The target was the bacterial colanic acid biosynthesis acetyltransferase WcaF.

Target sequence: MIDFSRFRNPEFHRGAPRWKEVLWWIVRSLLFAPWFPLPSSMKVAVLRVFGAKVGRKVVIRSRVNITFPWRLEIGDHVWIGDDVFILSLDRVKIGSHVCISQGAFFCTGSHDHRKDTFDLITAPISIGDRSWVAARAFIGPGVTAGPDVVIGAGAVVVRDVPEGMAAYGSPARLRPAR

Starting minibinder sequence: MSDDDDFSEEEKENLKRAERIEERLKKLGDEDALEFFQEMTKHYGLRAGLLDFFEEQVAFLESQ

Computed backbone of the complex, before any changes:
Amino acid sequence: MIDFSRFRNPEFHRGAPRWKEVLWWIVRSLLFAPWFPLPSSMKVAVLRVFGAKVGRKVVIRSRVNITFPWRLEIGDHVWIGDDVFILSLDRVKIGSHVCISQGAFFCTGSHDHRKDTFDLITAPISIGDRSWVAARAFIGPGVTAGPDVVIGAGAVVVRDVPEGMAAYGSPARLRPAR
Amino acid sequence: MSDDDDFSEEEKENLKRAERIEERLKKLGDEDALEFFQEMTKHYGLRAGLLDFFEEQVAFLESQ
């Protein structure tokens, strides 16, 4: 008898990343990709089941794409707009009272070739409390922005944005947020 | 632009902006967006950044 049963016993955790990723991909396709309205509370509950840390009063709009929810942390009172892409190959931490507009892209390090980037260049992203990320902003690997920052529409942010600053343009330049 | 004598006028304008945002969200029927906006204004206040953000979000939602 071929002993394939050995690979099933405690497979839940031995190949956990593979099975968890497949299950997450299915769940993402069913609950996050559709256009039809699904409650944010349901999306948040599912993210927590998959290992995300998510606070209270978080709104998650349609077509939000999160690569690894087990590397995502979100505080309280956060708006995640339509078509936001959180490429959480590394940790992504979003504070409290943060609003993220449609199409914003949190890129923790996938712009190079898949293998070289996958092996060498991932870095976490952190957005501090009371910050606004405008439509289609790009936030690159290793960026710490905030608290109290404004990231302008279409801005390409590839360096830290200190507290109270605003970042505009491509590549982004800094000025006081006021 | 504005001066210190217009401090109360800025507050009045921000209230009007918030009321317009709320009405547009009610018209859209988007309960999650309405509740989120109301909770943010309640706990965070009528900061220009929040109002700017939601004016854009409402316009986006209306365009769908």

All structures and binding changes described here were predicted computationally, and none was measured experimentally.

The first variant combined R47F, Q57M and F60H, and its predicted affinity was lower than that of the starting design. Binder Gln57 had hydrogen-bonded to target Trp79, Ser101 and Gln102, binder Phe60 had rested against target Asp82 and Gln102, and binder Arg47 had made no consistent contact. The variant could not be placed reliably, and the loss could not be assigned to one mutation.

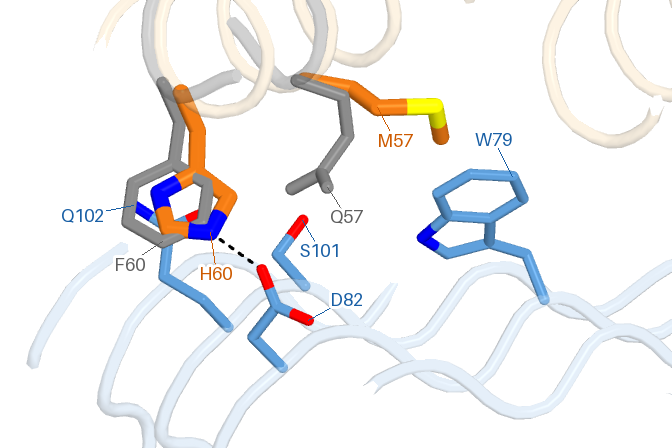
Q57M and F60H are shown with target Trp79, Asp82, Ser101 and Gln102, with old side chains gray, new ones orange and target residues blue. Dashes in these pictures mark polar contacts in a single prediction; the text follows the consensus of the predictions, so the two can differ.

With F36L alone, computed binding went down sharply. Phe36, in the binder's third helix, had nestled among target Val59, His77, Val78, Trp79 and Cys99. Leucine gave no dependable binding mode, suggesting that hydrophobicity could not substitute for the size and flat shape of the ring.

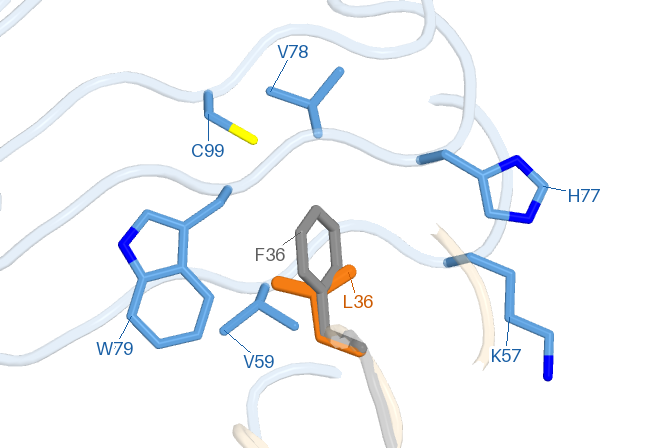
F36L is superimposed on the earlier pose, beside target Val59, His77, Val78, Trp79 and Cys99.

F36S was expected to reduce affinity greatly. The complex became uncertain, but a small, polar serine would presumably have left bare the largely nonpolar patch that binder Phe36 had covered.

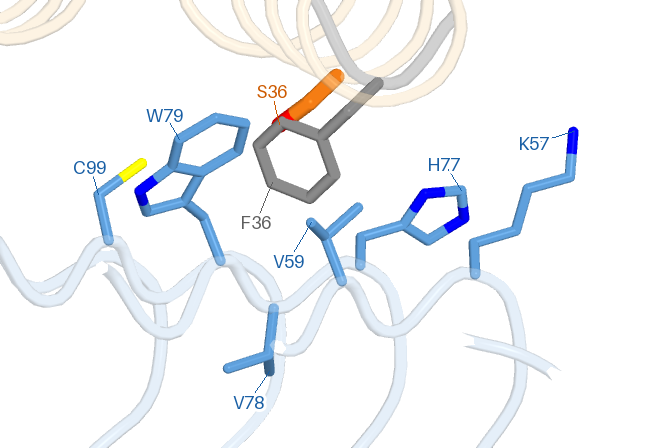
F36S is shown among target Val59, His77, Val78, Trp79 and Cys99.

When F36Y, F54L and F60M were introduced together, predicted affinity fell steeply and no clear placement emerged. Tyrosine kept the ring at binder position 36 but added a hydroxyl that may have been hard to bury. The other mutations removed fourth-helix rings that had contacted target Trp79 (from Phe54) and target Asp82 and Gln102 (from Phe60), so tyrosine alone could not be blamed.

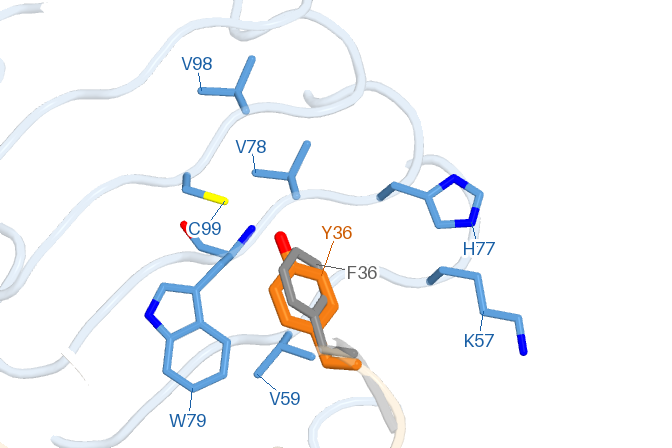
F36Y is overlaid on the earlier pose, near target Val59, His77, Trp79 and Cys99.

The variant carrying F36Q, G49I and F60S had far lower predicted affinity. Polar side chains replaced two of the binder's interface rings, while isoleucine replaced a glycine that had only grazed target Trp132. Lost aromatic packing was a plausible cause, although the model was too uncertain to define new contacts.

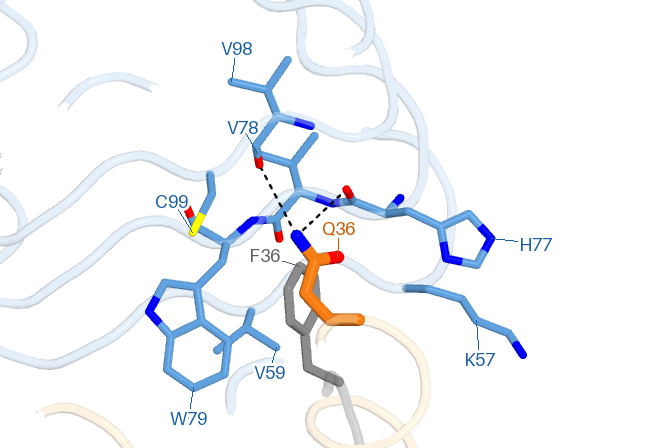
F36Q appears with target Val59, His77, Trp79 and Cys99.

G49W, also made in the starting sequence, was expected to enhance affinity greatly. Where glycine in the binder's fourth helix had scarcely reached target Trp132, tryptophan lay against target Cys99, Arg130, Ser131 and Trp132. Binder Asp52 also gained contact with Trp132. The broad indole probably filled vacant space, outweighing the loss of binder Phe54's contact with target Trp79 and binder Gln57's hydrogen bond to target Ser101. This variant became the working design.

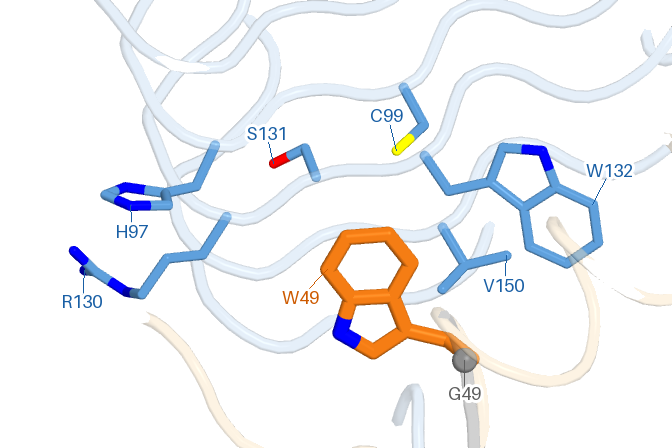
G49W is shown with target Cys99, Arg130, Ser131 and Trp132.

On this background, F36L with E56Y sent computed binding far down. Binder Leu36 touched target Lys57, Val59, His77 and Trp79 but no longer reached Val78 or Cys99. Binder position 56 traded a hydrogen bond to target Ser101 for packing against Trp132. Poorer coverage by leucine agreed with the result for F36L alone, although E56Y may have contributed.

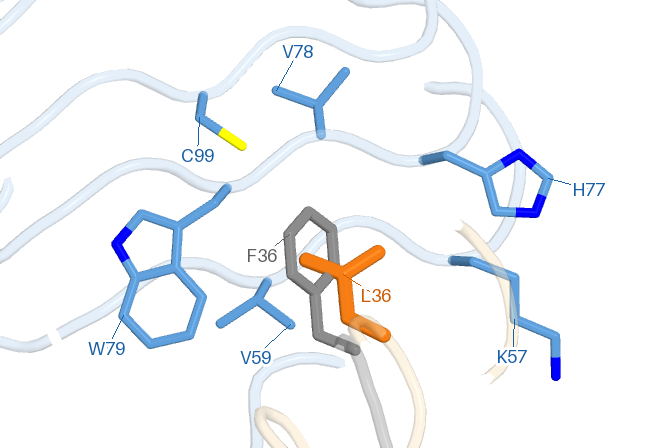
F36L is drawn with target Lys57, Val59, His77, Val78, Trp79 and Cys99.

E56D left predicted affinity essentially unchanged and was not retained. The shorter side chain lost the hydrogen bond to target Ser101 and only brushed Trp132. Binder Gln57 also lost its hydrogen bond to target Gln102, and binder Phe60 its contact with target Asp82, suggesting that these interactions contributed little overall.

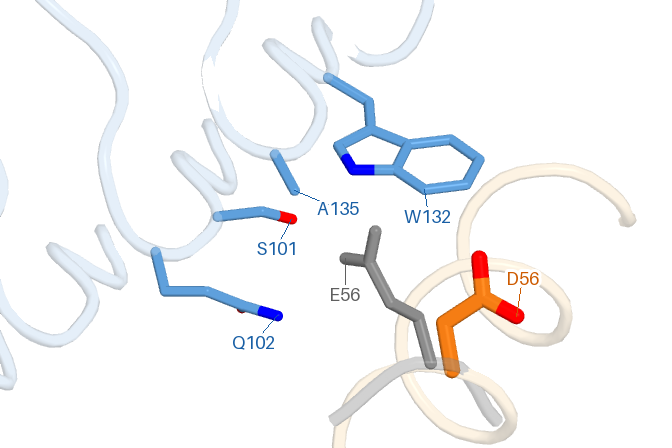
E56D is shown near target Ser101, Gln102 and Trp132.

Predicted affinity fell markedly with D32E, D52N and F53L. Binder Leu53 kept phenylalanine's contacts with target Cys99 and Trp132 but lost Trp79, binder Asn52 barely reached Trp132, and binder Trp49 lost Cys99. Binder Glu32 engaged target Ser40, Val59 and Arg61, which aspartate had only skimmed. Thinner central packing may have outweighed that gain, but the mutations were not separated.

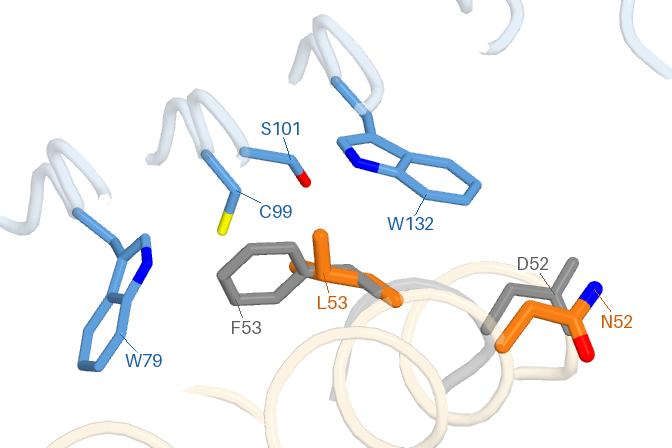
F53L and D52N appear with target Trp79, Cys99, Ser101 and Trp132.

The next variant paired E39D with H43S in the third helix, and computed binding went up. Binder Asp39 kept glutamate's contact with target Lys57 and added a salt bridge to it. Binder Ser43 stayed against target His77, as histidine had, and gained hydrogen bonds to His77 and His97. Binder Gln57 also recovered its bond to target Ser101. The shorter side chains may have positioned their polar groups better, and both entered the working design.

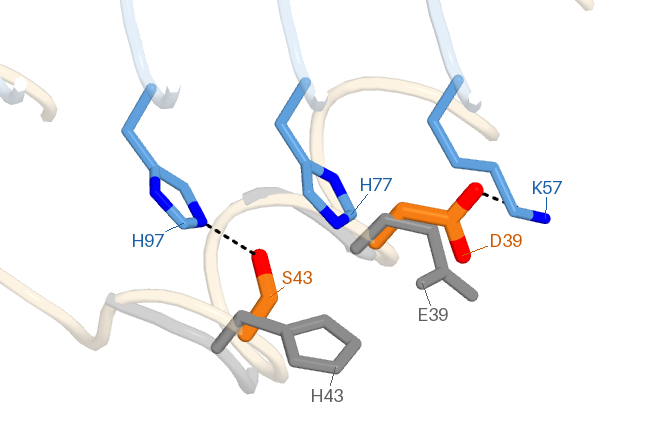
H43S and E39D are shown with target Lys57, His77 and His97.

After F36V, predicted affinity was much lower. Of the target residues that had surrounded binder Phe36, valine reached only Val59, and the salt bridge from binder Asp39 to target Lys57 disappeared. Binder Met40 picked up contacts with target His77 and Val78, apparently without compensating for the missing ring.

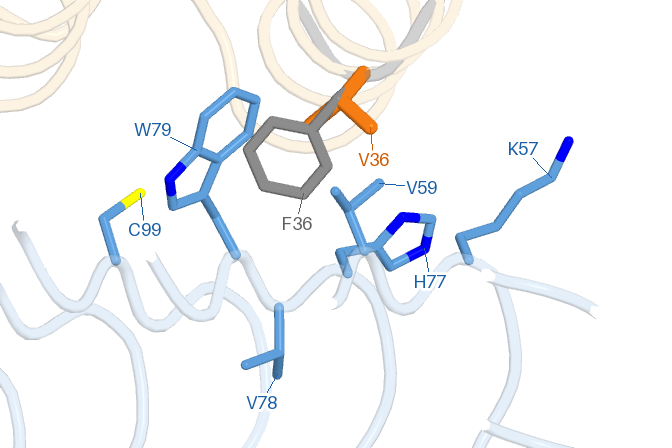
F36V is drawn among target Lys57, Val59, His77, Val78, Trp79 and Cys99.

With D32E, Q57M and F60Y together, predicted affinity rose. Binder Glu32 kept aspartate's hydrogen bond to target Ser40 and, with its longer reach, added one to the Ser40 backbone, packing against Val59 and a salt bridge to Arg61. Binder Met57 exchanged hydrogen bonds to target Ser101 and Gln102 for contact with Trp79. Binder Tyr60 preserved the ring's contacts with target Asp82 and Gln102 and hydrogen-bonded to Asp82. All three were carried forward, though none could be credited alone, and D32E and Q57M had each appeared in an unfavorable combination.

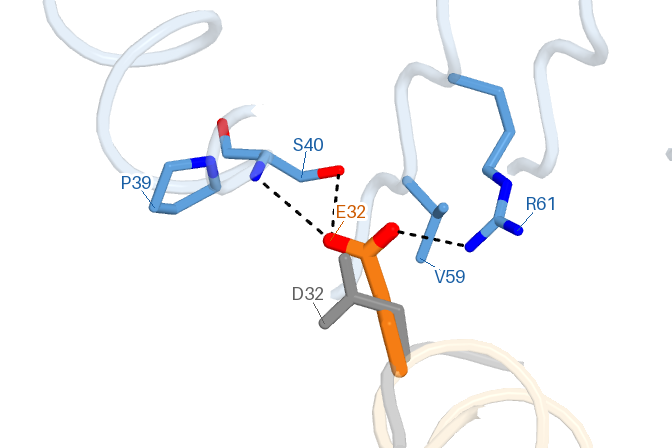
D32E is shown beside target Pro39, Ser40, Val59 and Arg61.

The combination of A33G, Y44H and Y60F was expected to reduce affinity. Binder Gly33 lost most of alanine's contact with target Trp79, and binder Phe60 lacked the hydrogen bond to target Asp82. Binder His44 remained against target His97 and Arg130, as tyrosine had. The missing methyl group, the missing hydroxyl or glycine's tendency to loosen helices could each have mattered.

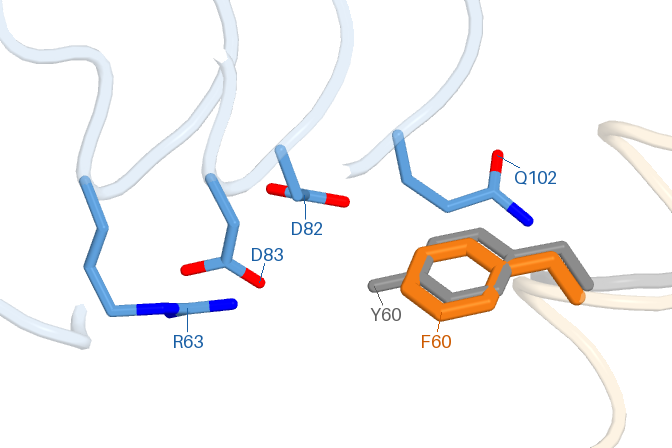
Y60F appears with target Arg63, Asp82, Asp83 and Gln102.

Computed binding went down with F53Y. Binder Tyr53 retained phenylalanine's packing against target Trp79, Cys99 and Trp132 and added a hydrogen bond to Trp79, so the contacts did not explain the decline. Stripping water from the hydroxyl may have cost more than the bond returned.

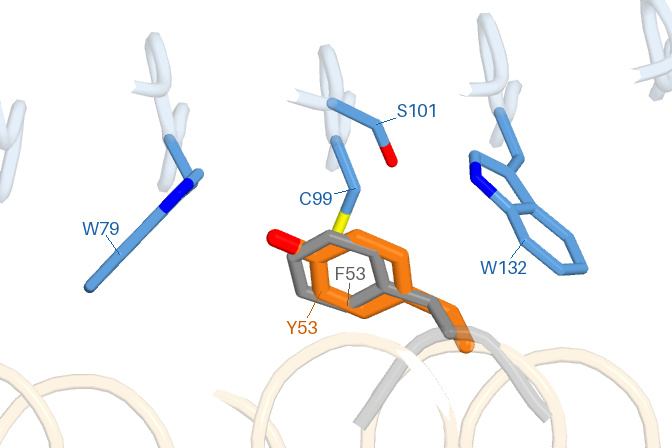
F53Y is shown with target Trp79, Cys99, Ser101 and Trp132.

A48P made no appreciable difference to predicted affinity and was not kept. Neither alanine nor proline contacted the target consistently, and the position, early in the binder's fourth helix, was of a kind that often tolerates proline.

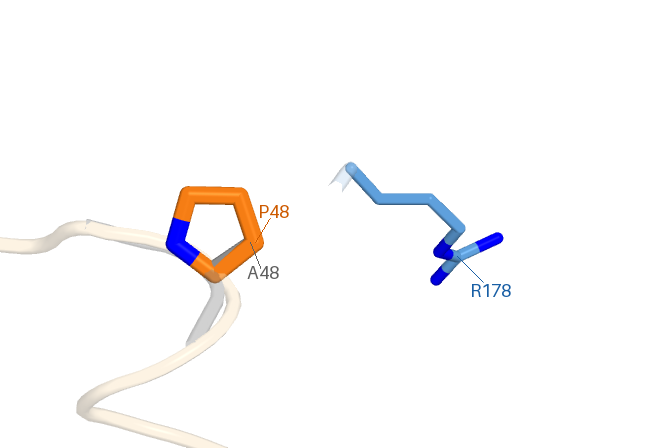
A48P is drawn with target Arg178.

For S43N, F53I and E56I together, predicted affinity was far lower, and the modelled binder adopted a different pose. Binder position 43 lost target His77 and His97. Binder Ile53 met target Leu23, Ile26 and Val27 instead of Trp79, Cys99 and Trp132, and binder Ile56 met target Ile26 instead of Trp132. These contacts probably reflected disruption of the original interface more than a useful alternative site.

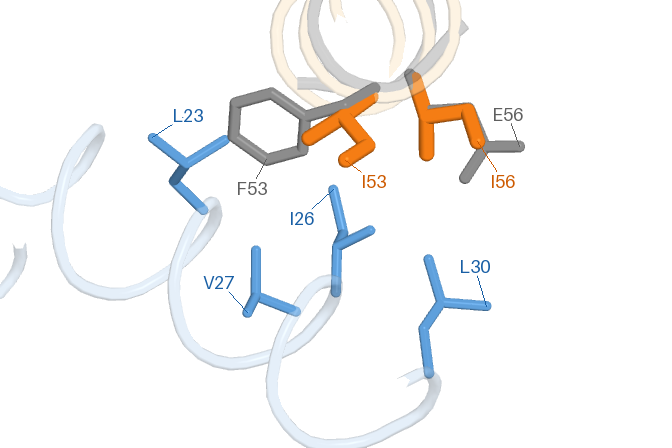
F53I and E56I are shown near target Leu23, Ile26, Val27 and Leu30, with the earlier binder superimposed on the new pose.

With L61Y, computed binding stayed about level, and the working design was unchanged. Binder Leu61 had only grazed target Arg61, whereas tyrosine hydrogen-bonded to target Arg61 and Asp82 and lay against both and Trp79. The contacts did not reveal why this brought no benefit.

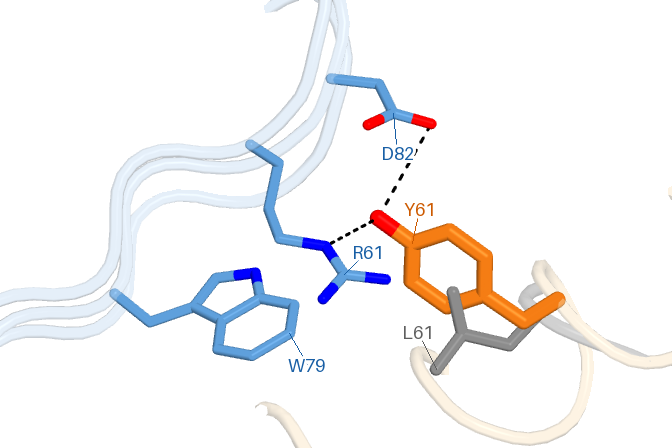
L61Y appears beside target Arg61, Trp79 and Asp82.

The best design overall carried D32E, E39D, H43S, G49W, Q57M and F60Y. Its predicted affinity was far higher than that of the starting design, and its interface was modelled with confidence.

Final sequence: MSDDDDFSEEEKENLKRAERIEERLKKLGDEEALEFFQDMTKSYGLRAWLLDFFEEMVAYLESQ

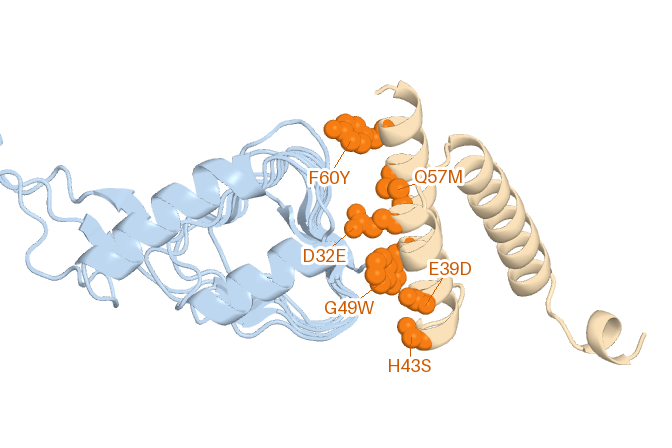
The final complex is shown with the target pale blue, the binder pale orange and side chains that differ from the start as orange spheres.

Overall, the predictions favored an aromatic center at the interface: binder Phe36 against target Val59, His77, Val78, Trp79 and Cys99, binder Phe53 spanning target Trp79, Cys99 and Trp132, and binder Trp49 covering target Cys99 and Arg130 to Trp132. G49W was the only single mutation to raise predicted affinity. Around this center, with support only from combinations, they favored acidic binder residues at 32 and 39 facing target Arg61 and Lys57, a small hydrogen-bonding serine at 43 beside target His77 and His97, methionine at 57 on target Trp79, and tyrosine at 60 reaching target Asp82.

The predictions argued against replacing either central phenylalanine, since every variant that did so fared worse, whether the substitute was aliphatic, polar or tyrosine. They tolerated A48P, E56D and L61Y without rewarding them, and extra hydrogen bonds alone did not reliably raise computed binding.